A single tyrosine, set on a strand and flanked by loops from both antibody chains, sits in the middle of this binding site. It belongs to YedL, an N-acetyltransferase from Bordetella, and the binder is an antibody Fv. All structures and binding outcomes here are computed rather than measured.

The target: MELETAYWDGELVIAVQPREARMSHWIHAPRAWRSLDGQMLFDLTDSDWDLYGVSGDDEDCLVLALRRYPGAGPLVRLTIARGSLDMHLEGRSLPADDLLQQLQAWTDA

The starting Fv: VH: EVQLVESGGGVVQPGRSLRLSCAASGFTFGDAFMHWVRQAPGRGLEWVAVIEFGTGKTHYVDSVKGRFTISRDNSKNTLYLQMNSLRAEDTAVYFCASPKSPGTPNLEYWGQGTLVTVSS VL: DIQMTQSPSSLSASVGDRVTITCRASQSIDFELNWYQQKPGKAPNLLIFAISFLQSGVPSRFSGSGSGTEFTLTISSLQPEDFAAYYCLQDYDYPWTFGQGTRLEIK

Structure prediction before any mutation:
Amino acid sequence: MELETAYWDGELVIAVQPREARMSHWIHAPRAWRSLDGQMLFDLTDSDWDLYGVSGDDEDCLVLALRRYPGAGPLVRLTIARGSLDMHLEGRSLPADDLLQQLQAWTDA
Amino acid sequence: EVQLVESGGGVVQPGRSLRLSCAASGFTFGDAFMHWVRQAPGRGLEWVAVIEFGTGKTHYVDSVKGRFTISRDNSKNTLYLQMNSLRAEDTAVYFCASPKSPGTPNLEYWGQGTLVTVSS
Amino acid sequence: DIQMTQSPSSLSASVGDRVTITCRASQSIDFELNWYQQKPGKAPNLLIFAISFLQSGVPSRFSGSGSGTEFTLTISSLQPEDFAAYYCLQDYDYPWTFGQGTRLEIK
């Protein structure tokens, strides 16, 4: 089951698949796409990556706090620009469909 | 615009019951974990209860277990708190609260609160 | 249950001061520490989630830091509108628990 949230009047949609990992701890694995044409920005739904929080939705840049579950942190900051939907992971520019690989590299560092 | 509006507060004697309501609008209520948080006059915030999306599982602070029941009616976009066997220490402003986005625990939406006074 | 101990319980400061509020957890809560502001007669507002992520619309003079069991909210240059109560909240395990609060008064 997916739960969807639209941002910037529907320009961007983020959906999460909630699952209970252990008693009272929930993981919300995200995927995101551009509403106009359905083009996928990223898909983490088969991963252990959890969308912990979102901010900036009434601004020009959305900030997603991502965590690998289980783990003590630190969280990873993903930003998505309004309009262009350009993504940055910890300030580093990302192409579409590269997010999971870059997250794995980040955690291996 | 998101709104959470609590109602049902009032003055009651110890041992009596009250039912609080929280009317929600402007977001997808059925997808939200819904919370009650209370604040005794001049005191700090205390988390009271949650009802989970989907499963309807509930969790409570120990001091209200067995006396309070959180529930929801998704067809009416309404959250409830049934408070039985009220005690003086339950005197507080009761807020309902919700995260904005599915999958986040952050309580971004809050109602104005409704005052419950338990006094003999 | 996880106990959250907040200090100081009250604080007076002047406009322009740097203010620090500390929150300690009775056990590790990883990154699951949030900060709320509450002005008199109003509901709380989320300021910071996950230790250091600023909520939308929160001025950059607010910052959070810490890890494990000890966490800090800092206001780098206090403004008159920052007069409020401040609460930390852990969302690591149920029941969720707030710190007892810090009342910040502007001199």

Numbering runs sequentially along each chain. Binder residues always carry VH or VL, and unmarked ones, like that central Tyr52, are the target's. Each step mutates the incumbent, the best design so far, and is judged against it.

Are VL F31L and VL F53I likely to strengthen binding?

Prediction: No, they probably weaken it sharply. VL Phe31 lies against Tyr52, Arg67 and Leu75, while VL Phe53 covers Val63, Ala65, Leu75 and Arg77. The mutant cannot be placed reliably on the target, suggesting that at least one ring matters.

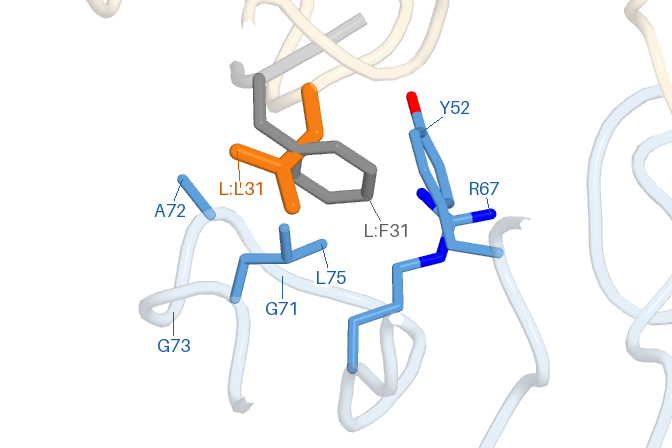
VL F31L near Tyr52, Arg67 and Leu75, with the old side chain gray, the new one orange and target residues blue. Each close-up shows one of several predicted models, with close polar atoms joined by dashes; the text goes by what most predictions agree on, which may be fewer bonds.

Do VH P105I, VL L54I and VL Y94S weaken the interaction?

Prediction: No, it is essentially unaffected, and the incumbent stays. VH Ile105 still meets Tyr52, and VL Ile54 keeps a hydrogen bond to Ser55 that needs only its backbone. VL Ser94 trades a faint contact with Ser24 for packing against Met23.

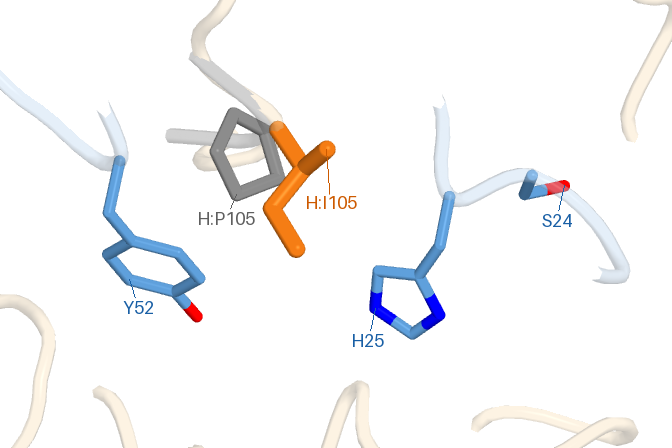
VH P105I beside Ser24, His25 and Tyr52.

Up, down, or flat: binding after VH F53Y?

Prediction: Up, making this the incumbent. VH Phe53 touches Met1, Leu3 and Pro18. Tyrosine keeps the ring on Leu3 and adds a hydroxyl, whose hydrogen bond to His28 probably explains the gain.

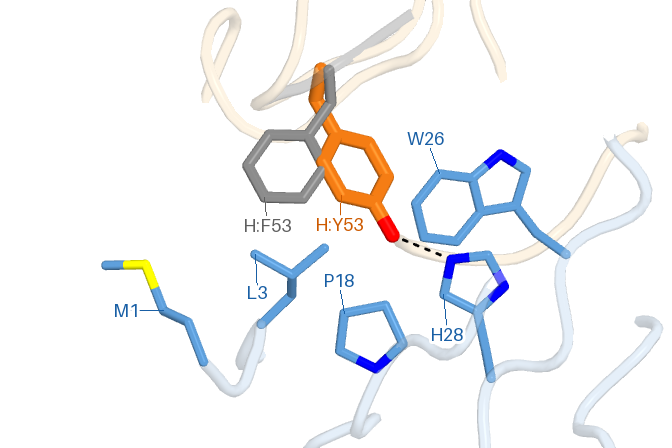
VH F53Y among Leu3, Pro18 and His28.

Are VH S101H and VH P102L likely to strengthen binding?

Prediction: Yes, likely, and both carry forward. VH His101 preserves serine's hydrogen bond to Tyr7, adds packing against Tyr7 and Asp57, and bonds to the Val54 backbone. VH Leu102 stays on Leu3. The richer contacts plausibly help, though the pair shares the credit.

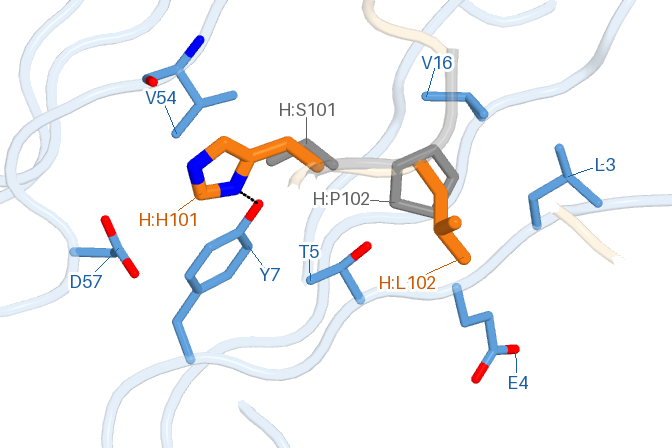
VH S101H and VH P102L with Leu3, Tyr7, Val54 and Asp57.

Do VH Y53L and VL F53M weaken the interaction?

Prediction: Yes, they weaken it. VH Leu53 cannot hydrogen-bond to His28, and VL Met53 keeps Val63 and Arg77 but lets go of Ala65 and Leu75. Either loss could be responsible.

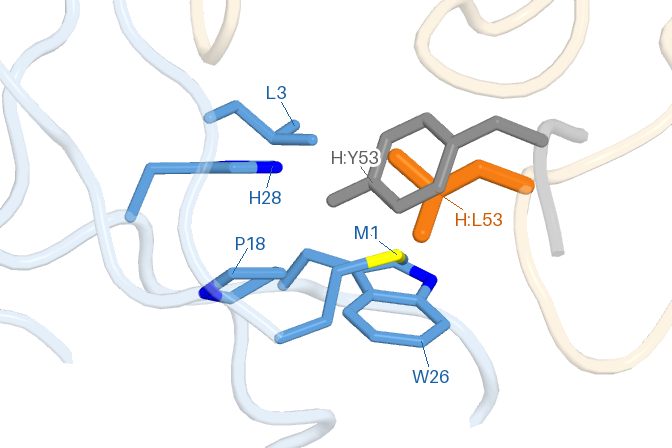
VH Y53L near Met1, Leu3 and His28.

Up, down, or flat: binding after VH L102R, VH N106H and VL D93S?

Prediction: Flat, so none is kept. VH Arg102 and VH His106 gain hydrogen bonds to the backbones of Glu4 and Tyr52, respectively. But VL Ser93 drops the bond to His25, and VH His101 its bond to Val54, so the changes may cancel.

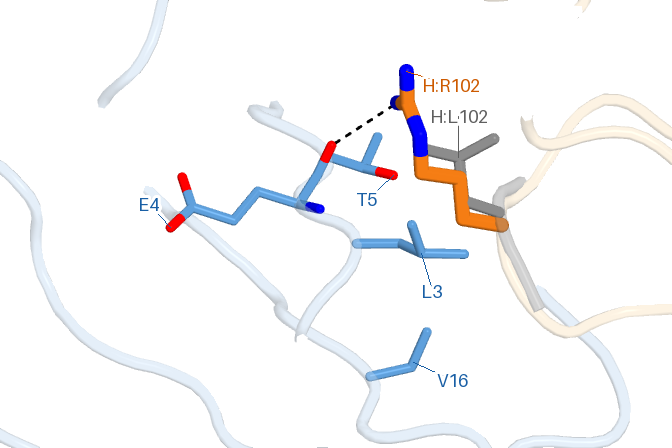
VH L102R alongside Leu3 and Glu4.

Are VH H59Q, VH H101I and VL D91R likely to strengthen binding?

Prediction: No, they probably weaken it greatly. VH Gln59 still bonds to Ser24, but VH Ile101 has no lasting contact. VL Arg91 gives up aspartate's hydrogen bond to Tyr52 and brings positive charge near Arg67, a likely repulsion.

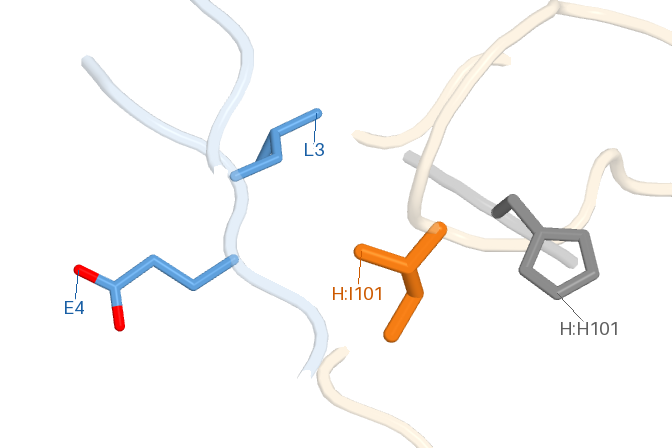
VH H101I near Leu3 and Glu4, with the old binder overlaid on the new pose.

Do VH G103S, VH P105L and VL F53R weaken the interaction?

Prediction: Yes, severely. The binder shifts: VH Ser103 loses glycine's backbone bond to His28, and VH Leu105 leaves Tyr52 for His25. VL Arg53 puts like charge beside Arg77, probably a poor substitute for a ring on that largely nonpolar patch.

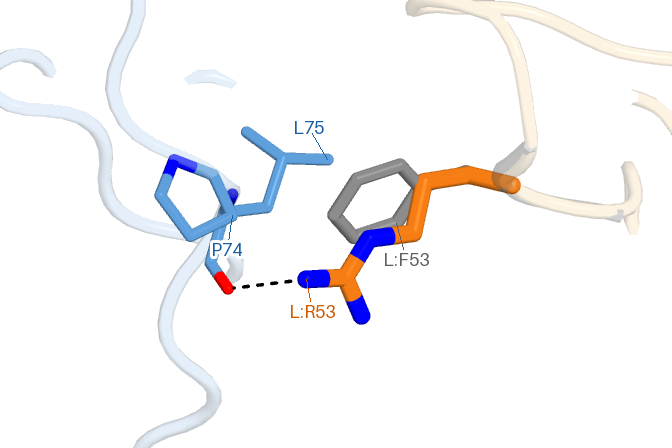
VL F53R by Pro74 and Leu75, with the old binder overlaid on the new pose.

Up, down, or flat: binding after VL F49V and VL S56A?

Prediction: Down. The framework residue VL Phe49 stretches along the strand from Tyr52 to Ser55, whereas valine reaches only Tyr52. VL Ala56 lacks serine's hydroxyl and loses the bonds to Asp58 and the Gly56 backbone. Both trims may contribute.

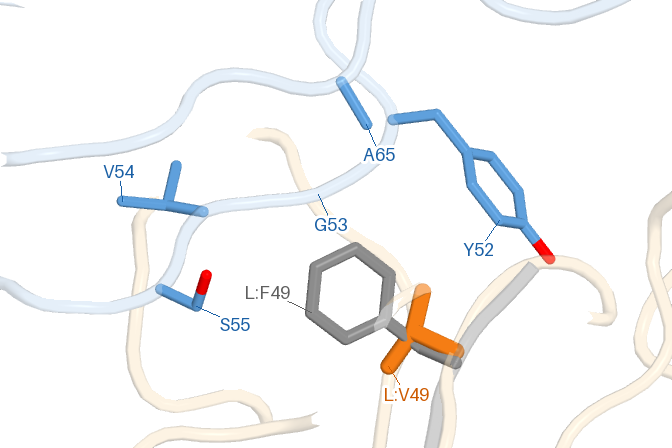
VL F49V against Tyr52, Gly53, Val54 and Ser55.

Is VL S52N likely to strengthen binding?

Prediction: No, it is probably neutral, and the incumbent stands. Serine and asparagine both merely graze Arg77, so little seems to depend on the choice.

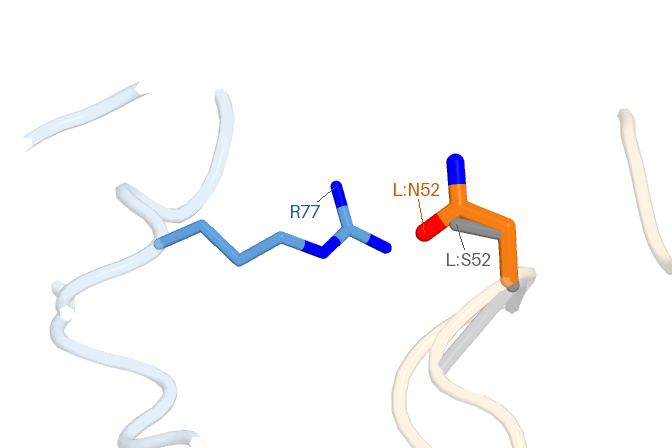
VL S52N next to Arg77.

Do VH E52L and VL F31M weaken the interaction?

Prediction: Yes, it loosens. VH Leu52 still rests on Trp26 but cannot accept its hydrogen bond as glutamate does. VL Met31 keeps phenylalanine's partners. The missing bond is a plausible cause, though bonds to Gly56 and His25 also disappear elsewhere.

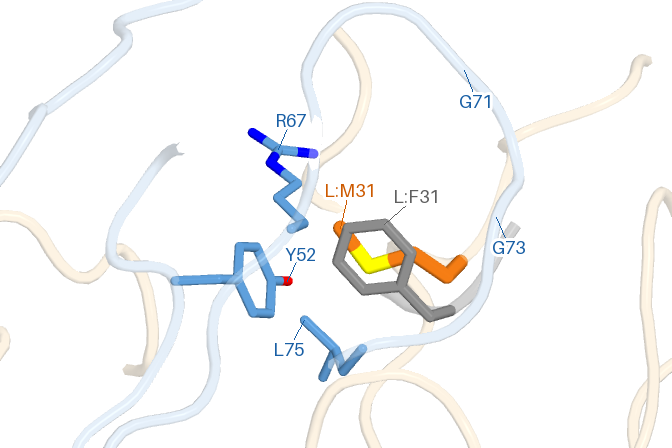
VL F31M among Tyr52, Arg67 and Leu75.

Up, down, or flat: binding after VH K57E, VL E32L and VL S52N?

Prediction: Up, and all three join the incumbent. VL Leu32 exchanges a salt bridge to Arg67 for packing against it, while staying on Tyr52. VH Asn106 gains a hydrogen bond to Tyr52, and VL Phe31 moves to Ala72 and Gly73. This rearrangement may outweigh VH Glu57, which replaces a salt bridge to Glu20 with like charges, a change whose contacts explain no gain. VL Asn52 still only brushes Arg77.

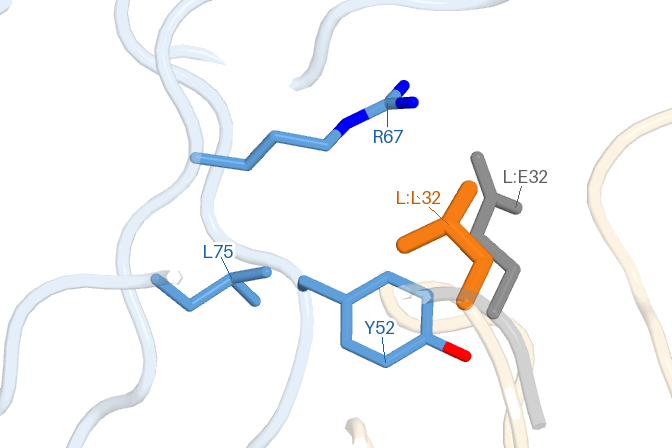
VL E32L with Tyr52, Arg67 and Leu75.

Are VH T104H and VL F53Y likely to strengthen binding?

Prediction: No, they probably weaken it badly. VL Tyr53 retains phenylalanine's contacts, but VH His104 abandons Leu51, Tyr52 and Gly53 for His28. Neighboring loop residues lose bonds to Val54, His28 and Tyr52, hinting that histidine is too bulky here.

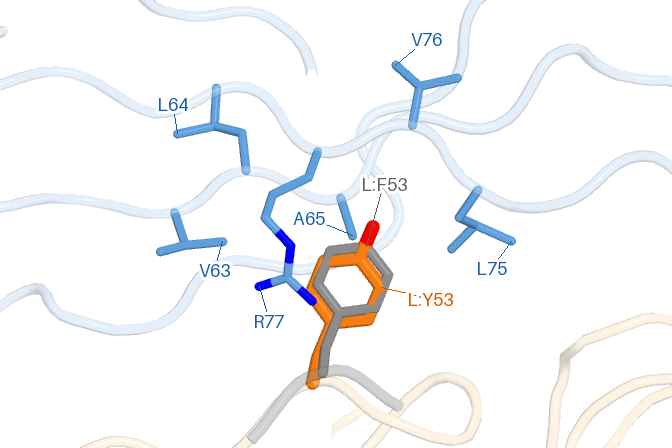
VL F53Y over Val63, Ala65, Leu75 and Arg77.

Does VH H101Y weaken the interaction?

Prediction: Yes, by a lot. Histidine's network with Tyr7, Val54 and Asp57 gives way to packing on Thr5. The longer ring apparently cannot fit the same spot and reproduce those hydrogen bonds.

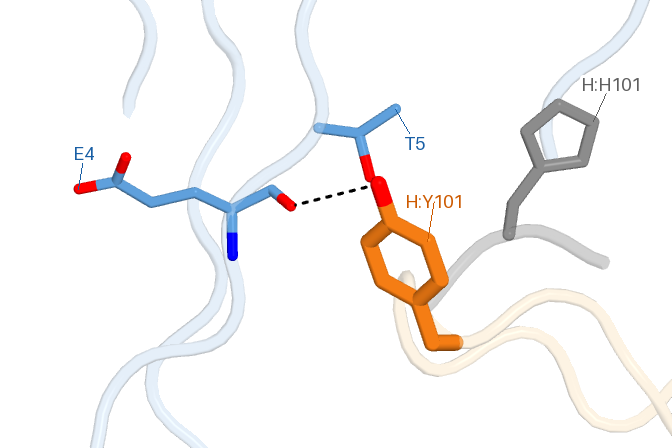
VH H101Y near Glu4 and Thr5, with the old binder overlaid on the new pose.

Up, down, or flat: binding after VH N106S, VL F31W and VL F49D?

Prediction: Far down. In the incumbent, VH Asn106 bonds to Tyr52, VL Phe31 rests on the Ala72 loop, and VL Phe49 covers the Tyr52 strand. No trustworthy complex emerges for the mutant, so any explanation, such as the cost of burying aspartate, is a guess.

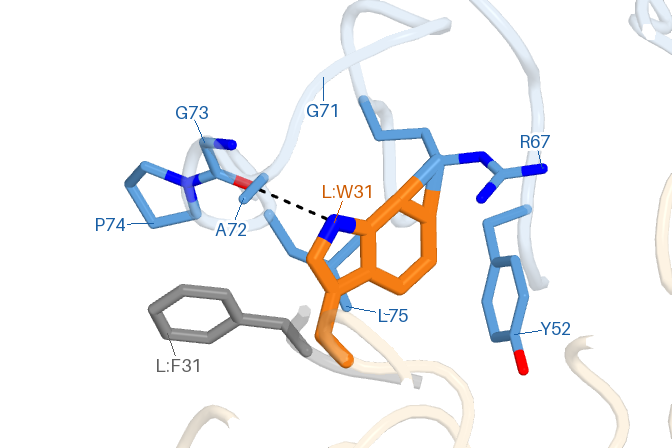
VL F31W near Ala72, Gly73 and Pro74.

Are VH Y53N, VH K100R and VL D93G likely to strengthen binding?

Prediction: No, it probably becomes much weaker. VH Arg100 maintains the salt bridge to Asp57. However, VH Asn53 loses His28 and hardly reaches Leu3, and VL Gly93 releases His25, making these shortened residues the likelier causes.

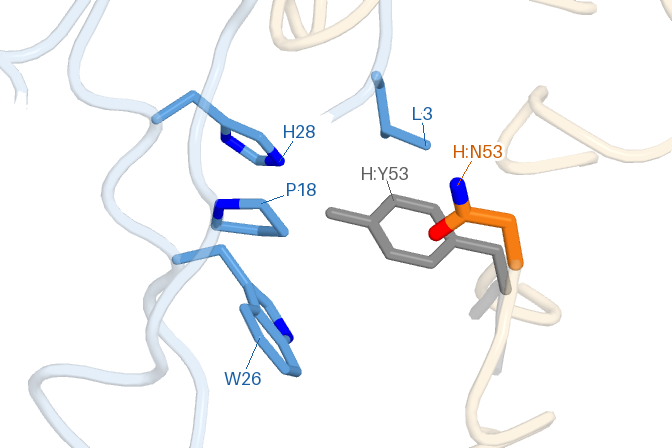
VH Y53N with Leu3, Trp26 and His28.

Do VH G103K, VL F31A and VL L32G weaken the interaction?

Prediction: Yes, markedly. VH Lys103 swaps the backbone bond to His28 for contacts with Gly53 and Val54, perhaps displacing VH His101, which loses its bonds to Tyr7 and Val54. VL Ala31 moves to Tyr52 and Leu75, while VL Gly32 surrenders leucine's packing.

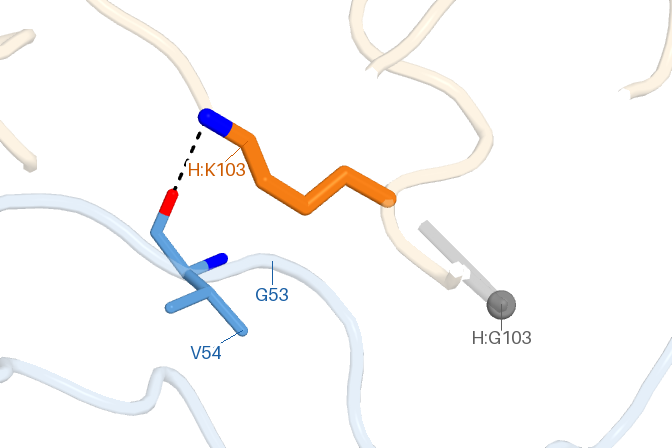
VH G103K by Gly53 and Val54, with the old binder overlaid on the new pose.

The best design overall carries VH F53Y, K57E, S101H and P102L, plus VL E32L and S52N. It is predicted to bind far better than the start, with a confidently modeled interface.

Its sequence: VH: EVQLVESGGGVVQPGRSLRLSCAASGFTFGDAFMHWVRQAPGRGLEWVAVIEYGTGETHYVDSVKGRFTISRDNSKNTLYLQMNSLRAEDTAVYFCASPKHLGTPNLEYWGQGTLVTVSS VL: DIQMTQSPSSLSASVGDRVTITCRASQSIDFLLNWYQQKPGKAPNLLIFAINFLQSGVPSRFSGSGSGTEFTLTISSLQPEDFAAYYCLQDYDYPWTFGQGTRLEIK

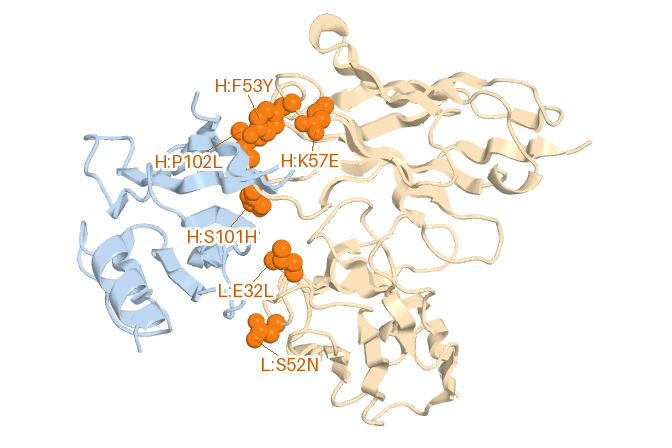
The whole final complex, with the target pale blue, the binder pale orange and the mutated side chains as orange spheres.

So what does YedL want from a binder? The predictions favor surrounding Tyr52 with nonpolar packing from VL Leu32, VL Phe49 and VH Pro105, and with hydrogen bonds from VL Asn34, VL Asp91 and VH Asn106. The clearest preferences, each backed by a single mutation, are VH Tyr53, which bridges Leu3 and His28, and VH His101, a compact polar ring against Tyr7 and Val54.

Less directly, they favor VL Phe53 on the patch around Val63 and Leu75, a hydrogen-bond acceptor like VH Glu52 beside Trp26, and small residues like VH Gly103 and VH Thr104. Salt bridges look negotiable, since those to Glu20 and Arg67 vanish in an improving step. The modeled outcomes argue against enlarging VH His101 and, on evidence from combined mutations only, against shrinking the interface's aromatic rings or placing arginine beside Arg67 or Arg77.